The target was a bacterial protein containing a bifunctional deaminase-reductase C-terminal domain. Its binding site combined helical surfaces, neighboring loops and a small patch of strand, and the binder was a helical miniprotein of 74 residues.

Target sequence: MPQVILHNAVSLDGRIDWITLDTGVFYGLASRWKEDATLAGSDTILNSPEDVPPEDDRAFEPPQRDPGDTRPLLVIPDSRGRVRSWHFLRQQPYWRDVLALCSRATPKTYLDYLKERHIDCIVAGNDSVCLRAALEELNVRYGINVVRVDSGGMLNGVLLRESLVDEVSLLVYPSLVGGTTPRSIFRATDLTTSEGVIPLRLVHFEKLEGNVFWLRYHVLKQGVIGEPDLP

Starting binder sequence: MTYREEFLEKKMRFFARLLERLRRARRRGDDRGVPRALNRIAMLLKMLARVFGPEEIAEFFEEFADEFGAEFFR

This is the structural model for those sequences.
């Protein structure tokens, strides 16, 4: 299993919206993990404000692979087959190449679309992408040991609830956003007991310029050991 | 070096690799390689302008010019 790191910016009240992000700092900090893959949610990709140009002949050419290219692989789970900007994504300076995660329910026409463009795909899970199986295959087939998640709260929530996350890295911005809608790094169904609470251990903290605070937590993955609280 | 400068340095090293790929493709007459390299350079320059702007890029090169060599920016 690869090491999986969440890296997000939040307001002091834990919101992910209305933050004026210093992207140079954000990605400068992120690069310190030297991740082998960047895992991004399909909604994050589809909601990007970038104007995606139309495809040309290059979209259908086999990618040039450079053994000296140390940039991460961009990995996107897309069970529904919604992402159509792969030609644009593979041209970005951030990633050496792209890879789709699909399920057995992903339309065959989408799998054909990917194949025509020489986009690698992992099929894992039935109705939706099985992230545990996909991460195992990334490790075994692609040598992926470190994954950094660049996504919003939905993908983070799935990874957290499946105990797939090893580290949580937060840039805490000096602002309060407020609001009643769930705009956090961790979107999932409400707990009904405390057993689902995910304990963390602080491993680094640093005040950055602009009153931004950088926090790194390791996720304490619970074994089957019972609570020792009976004295 | 600051976290922003670390990111910029990594991208400038990638820029140098793209320039070398462009030079090799031109020497070989590689009809597919030349426009591919130029497009990657264009995308990289667009990102650099968005994230850093020309003043910060200029300051970086003034501070770290010897590490990248003068040929890099001819």
């Amino acid at each position: 299993m690869p090491q999986v790191i969440l890296h997000n910016a939040v307001s002091l009240d834990g919101r992910i919206d209305w933050i004026t992000l210093d992207t140079g700092v954000f990605y400068g900090l992120a690069s310190r993990w030297k991740e082998d893959a960047t895992l991004a949610g399909s909604d994050t990709i589809l909601n990007s404000p970038e104007d995606v140009p139309p495809e040309d002949d290059r979209a259908f050419e086999p990618p040039q692979r450079d053994p000296g290219d140390t940039r991460p692989l961009l990995v996107i789970p897309d069970s529904r087959g919604r992402v159509r900007s792969w030609h644009f994504l593979r041209q970005q300076p951030y990633w050496r190449d792209v890879l789709a995660l699909c399920s057995r329910a992903t339309p065959k026409t989408y799998l054909d679309y990917l194949k025509e463009r020489h986009i690698d795909c992992i099929v894992a899970g039935n109705d939706s992408v099985c992230l545990r199986a996909a991460l195992e295959e990334l490790n075994v087939r692609y040598g992926i040991n470190v994954v950094r998640v660049d996504s919003g709260g939905m993908l983070n929530g799935v990874l957290l609830r499946e105990s797939l996350v090893d580290e949580v890295s937060l840039l805490v911005y000096p602002s309060l956003v407020g609001g009643t809608t769930p705009r956090s790094i961790f979107r999932a169904t409400d707990l009904t007991t405390s057993e689902g609470v995910i304990p963390l251990r602080l491993v680094h903290f640093e005040k950055l310029e602009g009153n931004v605070f950088w926090l790194r937590y390791h996720v304490l993955k619970q074994g089957v050991i019972g609570e020792p609280d009976l004295p | 070096m600051t976290y922003r400068e670390e990111f910029l340095e990594k991208k400038m090293r990638f820029f140098a690799r793209l320039l070398e790929r462009l030079r090799r493709a031109r020497r070989r007459g590689d009809d597919r390689g030349v426009p591919r390299a130029l497009n990657r350079i264009a995308m990289l320059l667009k990102m650099l302008a968005r994230v850093f702007g020309p003043e910060e890029i200029a300051e970086f090169f003034e501070e770290f010019a010897d590490e990248f060599g003068a040929e890099f920016f001819r």

All structures and binding effects described here were computed, and none was measured. Each mutant was built on, and compared with, the best binder so far, called the template. Mutations always refer to the binder.

The first mutant was Arg4Asn/Lys11Ile/Met47Tyr. Arg4 had formed a salt bridge with target Asp22, Lys11 had hydrogen-bonded to the backbone of target Pro93, and Met47 had rested against target Pro93 and Tyr94. The mutant was predicted to be a far weaker binder than the template. It could not be placed reliably on the target, and the loss could not be assigned to any one mutation.

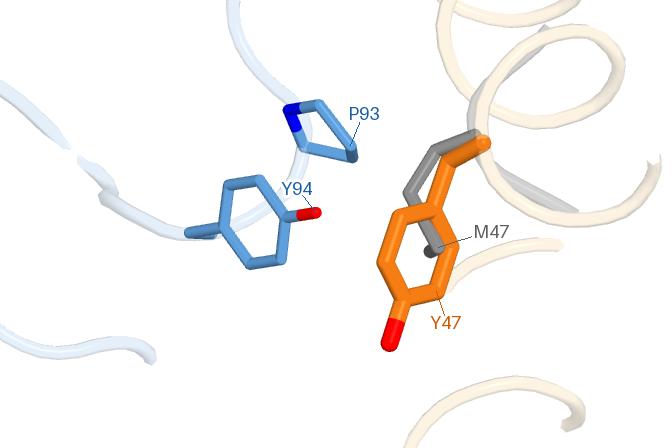
Met47Tyr near target Pro93 and Tyr94, overlaid on the template's pose, with the old side chain gray, the new one orange and target residues blue. Throughout, dashed lines are the polar contacts of just the one model drawn; the text follows the consensus of the predictions, so the two can differ.

In Asn39Thr/Arg50His/Val51Ile, Asn39 had hydrogen-bonded to target Gln91, Arg50 had paired with target Glu50, and Val51 had grazed target Thr23 and Gly24. Predicted affinity fell, and no dependable pose emerged. Histidine, short and mostly uncharged, may have been a poor partner for the glutamate.

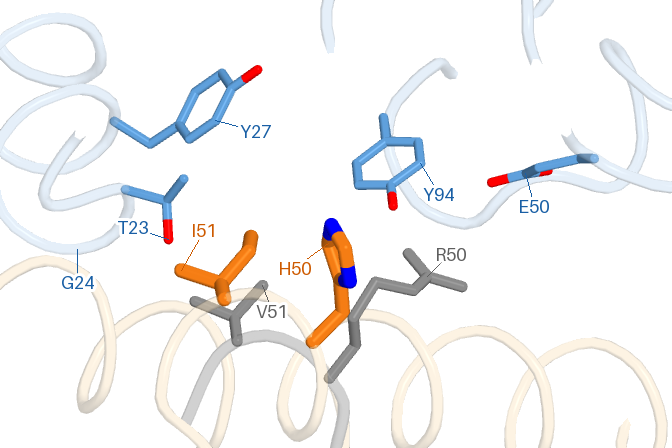
Val51Ile and Arg50His with target Thr23, Gly24, Glu50 and Tyr94.

Arg40Tyr replaced a positive side chain lying close to another, target Arg71. The change was modelled as affinity-reducing and left the binder's position uncertain. Removing a like charge was thus insufficient, perhaps because a rigid ring fitted this space badly.

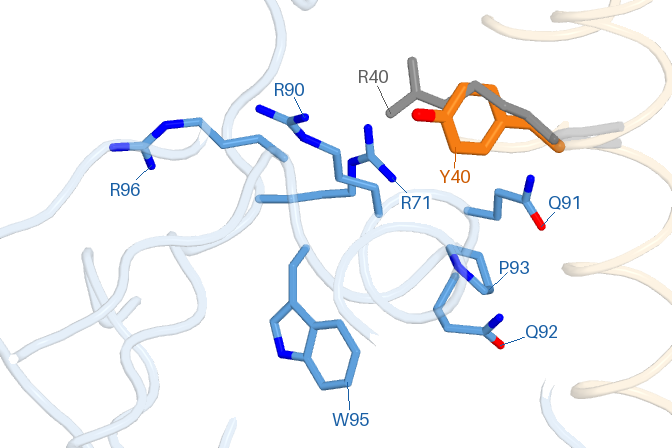
Arg40Tyr with target Arg71 and the stretch from Arg90 to Pro93.

In Tyr3His/Lys10Asn/Arg21Lys, Tyr3 had lain against target Leu29, Arg32, Glu206 and Leu208, hydrogen-bonding to the glutamate. Lys10 had bonded to the backbone of target Ser31, and Arg21 had paired with target Asp66. The mutant's expected affinity was much lower, with no reliable pose. A smaller, more polar ring may have covered the leucines less well.

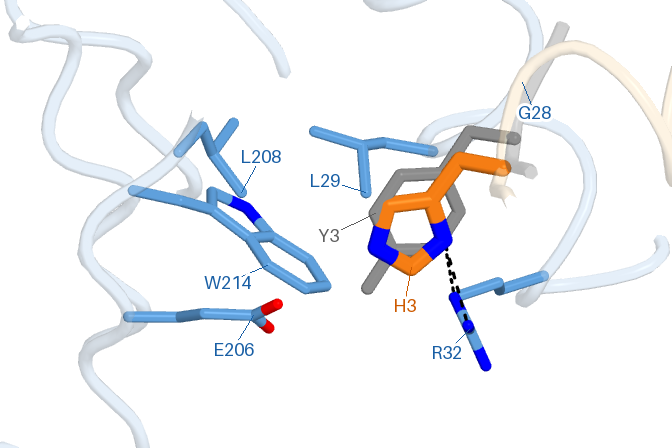
Tyr3His with target Leu29, Arg32, Glu206 and Leu208.

Tyr3Pro/Phe14Ile altered the same tyrosine along with Phe14, which had leaned on target Arg71. Binding was predicted to be greatly reduced, and the complex could not be modelled with certainty. Proline offers little reach and can disturb a helix, but either mutation could have contributed.

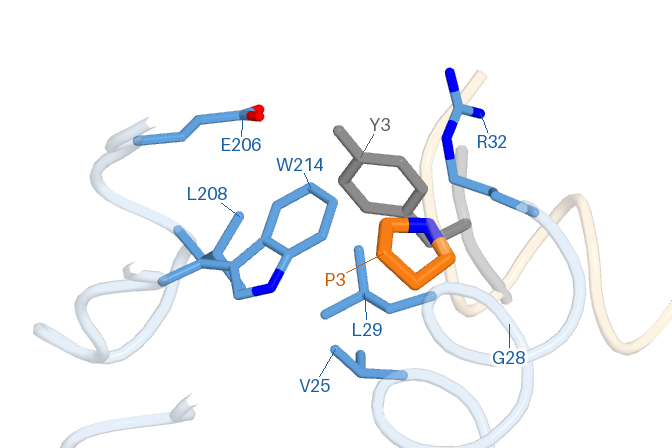
Tyr3Pro overlaid on the template's pose, near target Leu29, Arg32, Glu206 and Leu208.

In Phe7Glu/Leu44Gln, Phe7 had covered target Tyr27 and Gly28, and Leu44 had met target Pro93. Much weaker binding was computed, without a trustworthy pose. Both mutations put polar groups against nonpolar surfaces, where shedding water was probably costly.

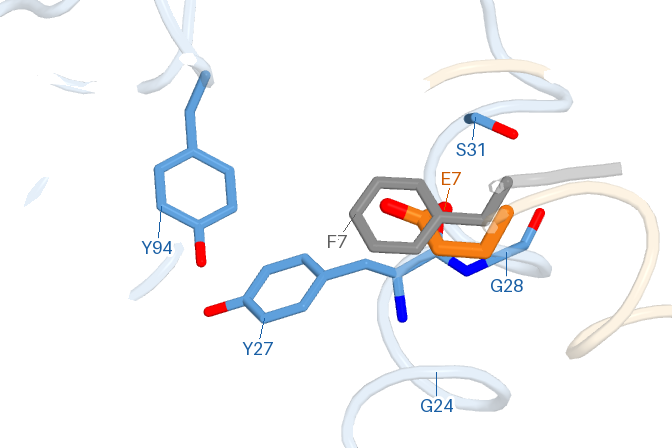
Phe7Glu overlaid on the template's pose, near target Tyr27 and Gly28.

Lys11Arg/Arg21Gln changed the residues that had bonded to the backbone of target Pro93 and paired with target Asp66, respectively. This mutant was a weaker predicted binder than the template. Its placement was unresolved, so contacts offered no explanation.

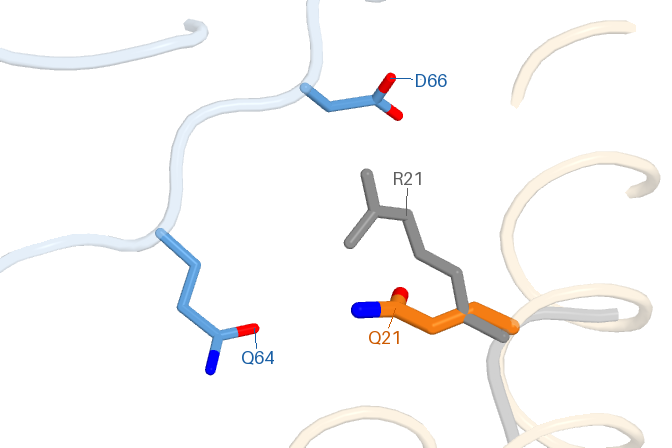
Arg21Gln with target Gln64 and Asp66.

Met43Tyr replaced a second-helix methionine that had only brushed target Gln91, Gln92 and Pro93. Predicted affinity rose. The tyrosine lay against target Phe88, Gln91 and Gln92, and its broad ring probably filled space that methionine had left open. This mutant became the template.

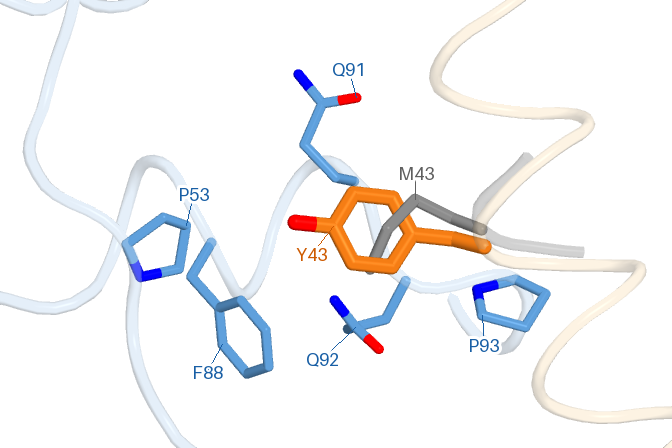
Met43Tyr with target Phe88, Gln91, Gln92 and Pro93.

In Arg36His/Asn39Thr, Arg36 had formed a salt bridge with target Glu61 and a hydrogen bond with target Gln64, while Asn39 had bonded to target Gln91. The pair was modelled as affinity-enhancing. His36 made only glancing contacts, but Thr39 and the backbone of binder Pro35 both hydrogen-bonded to target Arg58. These bonds may have outweighed the lost ones, although Asn39Thr had also appeared in a weaker mutant and neither mutation was tested alone. Both were carried forward.

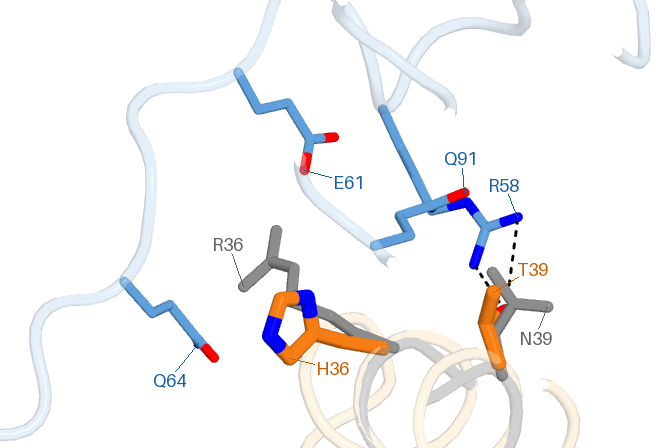
Arg36His and Asn39Thr with target Arg58, Glu61, Gln64 and Gln91.

Asp30Asn removed the charge from a loop residue that had no persistent contact with the target. The mutant's expected affinity was lower. Asparagine made no lasting contact either, so the contacts did not explain the decline.

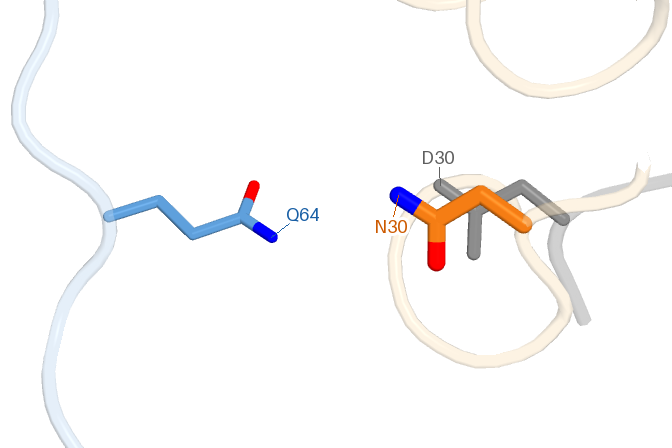
Asp30Asn near target Gln64.

Tyr3Gln/Lys10Gln replaced the tyrosine beside target Leu29 and Leu208 and the lysine resting on target Ser31. Binding was predicted to be sharply reduced, and no reliable pose was found. As with histidine, a polar residue at position 3 may have suited the leucines poorly, though both of those mutants also changed Lys10.

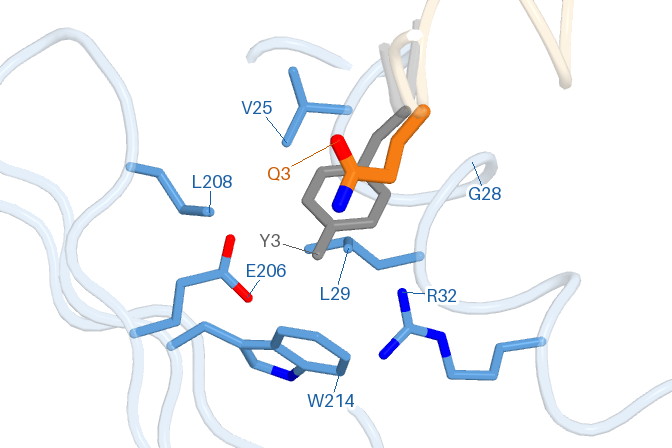
Tyr3Gln with target Leu29, Arg32, Glu206 and Leu208.

Arg21Gln was next made alone. In this template, Arg21 had hydrogen-bonded to target Gln64 and paired with target Asp66. Computed binding was essentially unaltered. Glutamine hydrogen-bonded to Asp66, suggesting that the charge was dispensable and that Lys11Arg may have caused the earlier double mutant's decline, albeit on another template. The mutation was not kept.

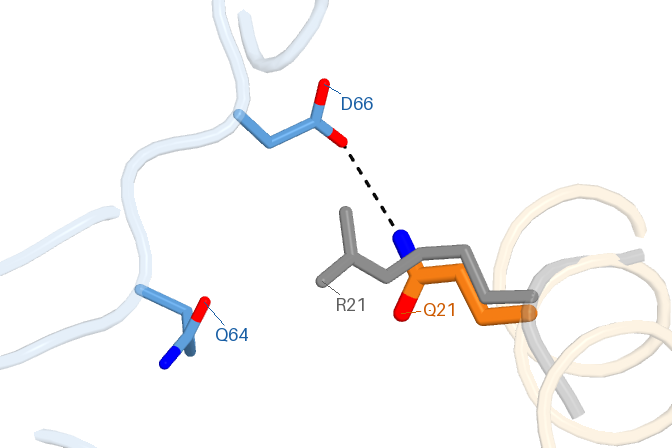
Arg21Gln with target Gln64 and Asp66.

Phe14Ile, also made alone, replaced the ring lying against target Arg71. The mutant was predicted to be a far weaker binder. Isoleucine still touched Arg71, but binder Lys11 lost its bond to the backbone of target Pro93. In this setting, the branched side chain may have supported the surrounding interface less well than the flat ring.

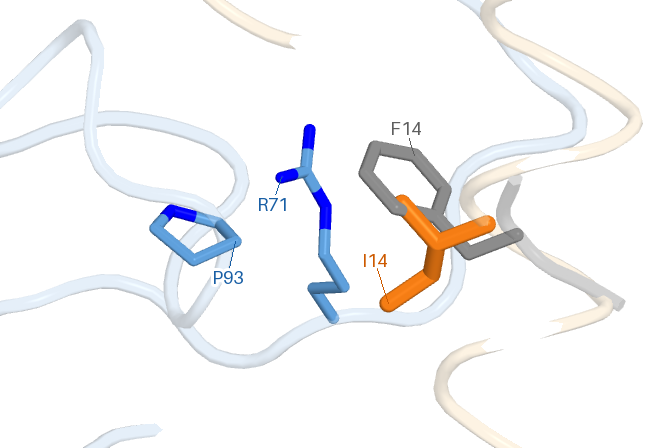
Phe14Ile with target Arg71 and Pro93.

In Phe7Leu/Arg17Tyr/Arg21Tyr, Phe7 had contacted target Tyr27, and both arginines had formed salt bridges with target Asp66. Predicted affinity fell steeply, and the pose became uncertain. A smaller side chain at position 7, or two bulky rings beside the acidic loop, could have been responsible.

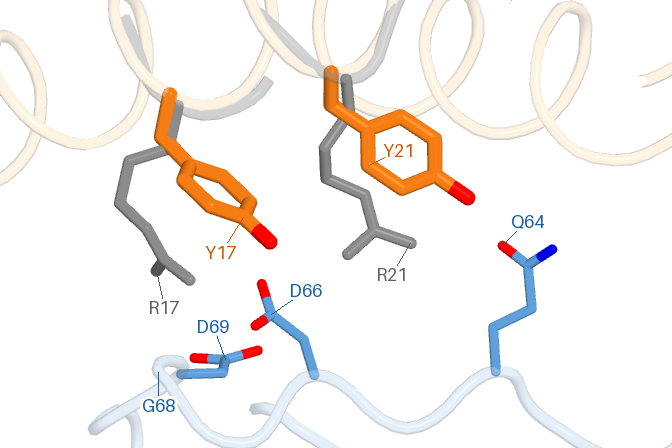
Arg17Tyr and Arg21Tyr overlaid on the template's pose, near target Gln64, Asp66, Gly68 and Asp69.

Tyr3Val/Arg17His/Arg21Thr replaced the same two partners of target Asp66, together with the tyrosine bonded to target Glu206. The combination was modelled as roughly affinity-neutral. Val3 nestled against target Val25, Gly28 and Leu29, His17 hydrogen-bonded to Asp66, and Thr21 scarcely reached it. Binder Arg40 gained a salt bridge with target Asp69. Nonpolar contact at position 3 thus seemed able to stand in for tyrosine, at least in this combination. The template was retained.

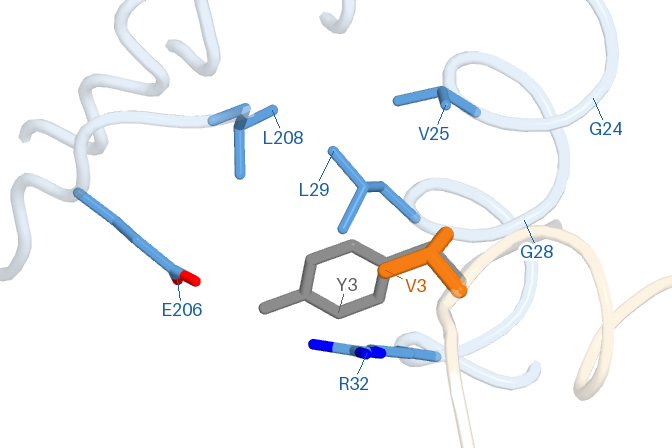
Tyr3Val with target Val25, Gly28, Leu29 and Glu206.

In Phe14Ile/Arg17Leu/Arg40Gln, Phe14 had rested on target Arg71, and Arg17 had contacted target Asp66 and Gly68. Arg40 had bonded to the backbone of target Arg90 while lying near Arg71. The mutant's expected affinity was higher. Ile14 touched target Arg71 and Pro93, and Leu17 met target Asp69. Gln40 hydrogen-bonded to Arg71 and to the backbone of target Arg90 and Gln92, fitting closely along Gln91 to Pro93.

A slim, neutral amide plausibly turned repulsion into hydrogen bonding where tyrosine had not helped, although its effect was not isolated. Phe14Ile, so costly alone, was accommodated here even though the Lys11 bond was again lost, so its effect apparently depended on the accompanying mutations. All three entered the template.

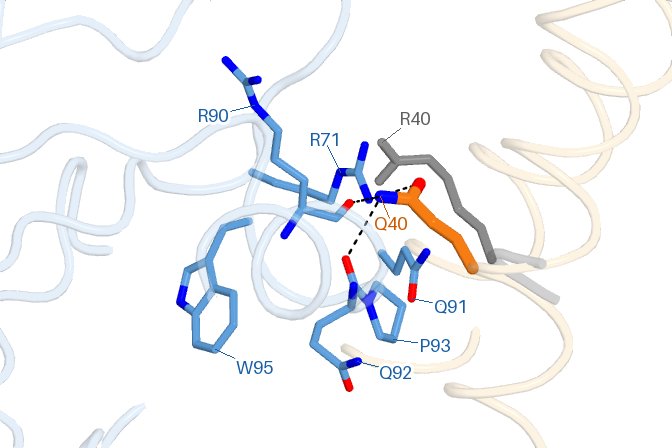
Arg40Gln with target Arg71, Arg90, Gln91, Gln92 and Pro93.

In Arg32Phe/Pro35Tyr/Tyr43Thr, binder Arg32 had paired with target Glu61, Pro35 had grazed target Arg58, and Tyr43 had spanned target Phe88 and Gln91 to Pro93. Binding was predicted to be greatly reduced. Phe32 met Arg58, which Tyr35 only skimmed, and Thr43 retained only Pro93. Losing both the salt bridge and the broad ring contact probably explained much of the decline.

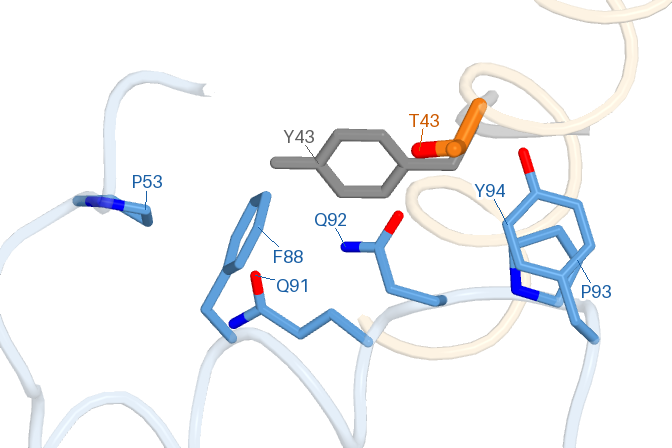
Tyr43Thr with target Phe88, Gln91, Gln92 and Pro93.

In Arg4Lys/Glu6His/Tyr43His, Arg4 and Glu6 had formed salt bridges with target Asp22 and Arg32, respectively, and Tyr43 had reached target Phe88. Weaker binding was computed. Both salt bridges disappeared, and His43 kept target Gln91 and Pro93 but lost Phe88 and Gln92. Any of these losses may have mattered.

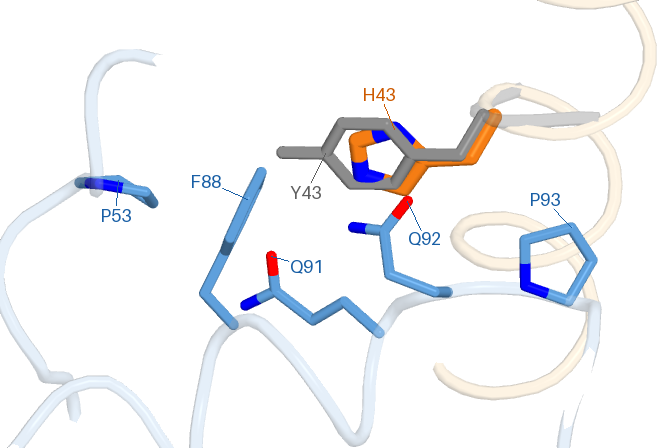
Tyr43His with target Phe88, Gln91, Gln92 and Pro93.

The best design was therefore Phe14Ile/Arg17Leu/Arg36His/Asn39Thr/Arg40Gln/Met43Tyr. It was predicted to bind far better than the starting binder, with a confidently modelled interface.

Final binder sequence: MTYREEFLEKKMRIFALLLERLRRARRRGDDRGVPHALTQIAYLLKMLARVFGPEEIAEFFEEFADEFGAEFFR

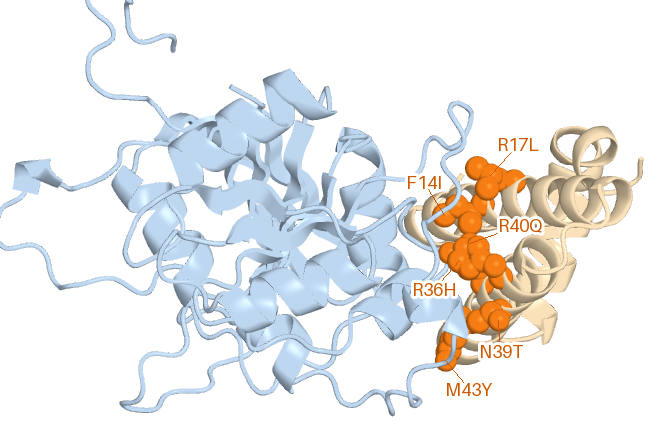
The final complex, with the target pale blue, the binder pale orange and side chains differing from the start shown as orange spheres.

Overall, the predictions favored close coverage of the target from Phe88 to Tyr94. On the binder's second helix, this meant a large aromatic residue at position 43, the only improvement isolated by a single mutation, with nonpolar Leu44 and Met47 alongside. The best design also used small or slim polar residues, with Thr39 bonding to target Arg58 and Gln40 to target Arg71 and the nearby backbone.

On the first helix, the predictions favored nonpolar surface at position 3, either tyrosine or, in one combination, valine, and retention of Phe7 against target Tyr27. Around these contacts, the best design paired binder Arg4, Glu6 and Arg32 with target Asp22, Arg32 and Glu61, respectively. Positions 17 and 21 tolerated several uncharged residues. The predictions disfavored tyrosine at position 40 and isolated changes of Phe14 to isoleucine or Asp30 to asparagine. With less certainty, because other mutations accompanied them, they also disfavored polar residues or proline at position 3, polar residues at 7 and 44, paired tyrosines at 17 and 21, and smaller side chains at 43.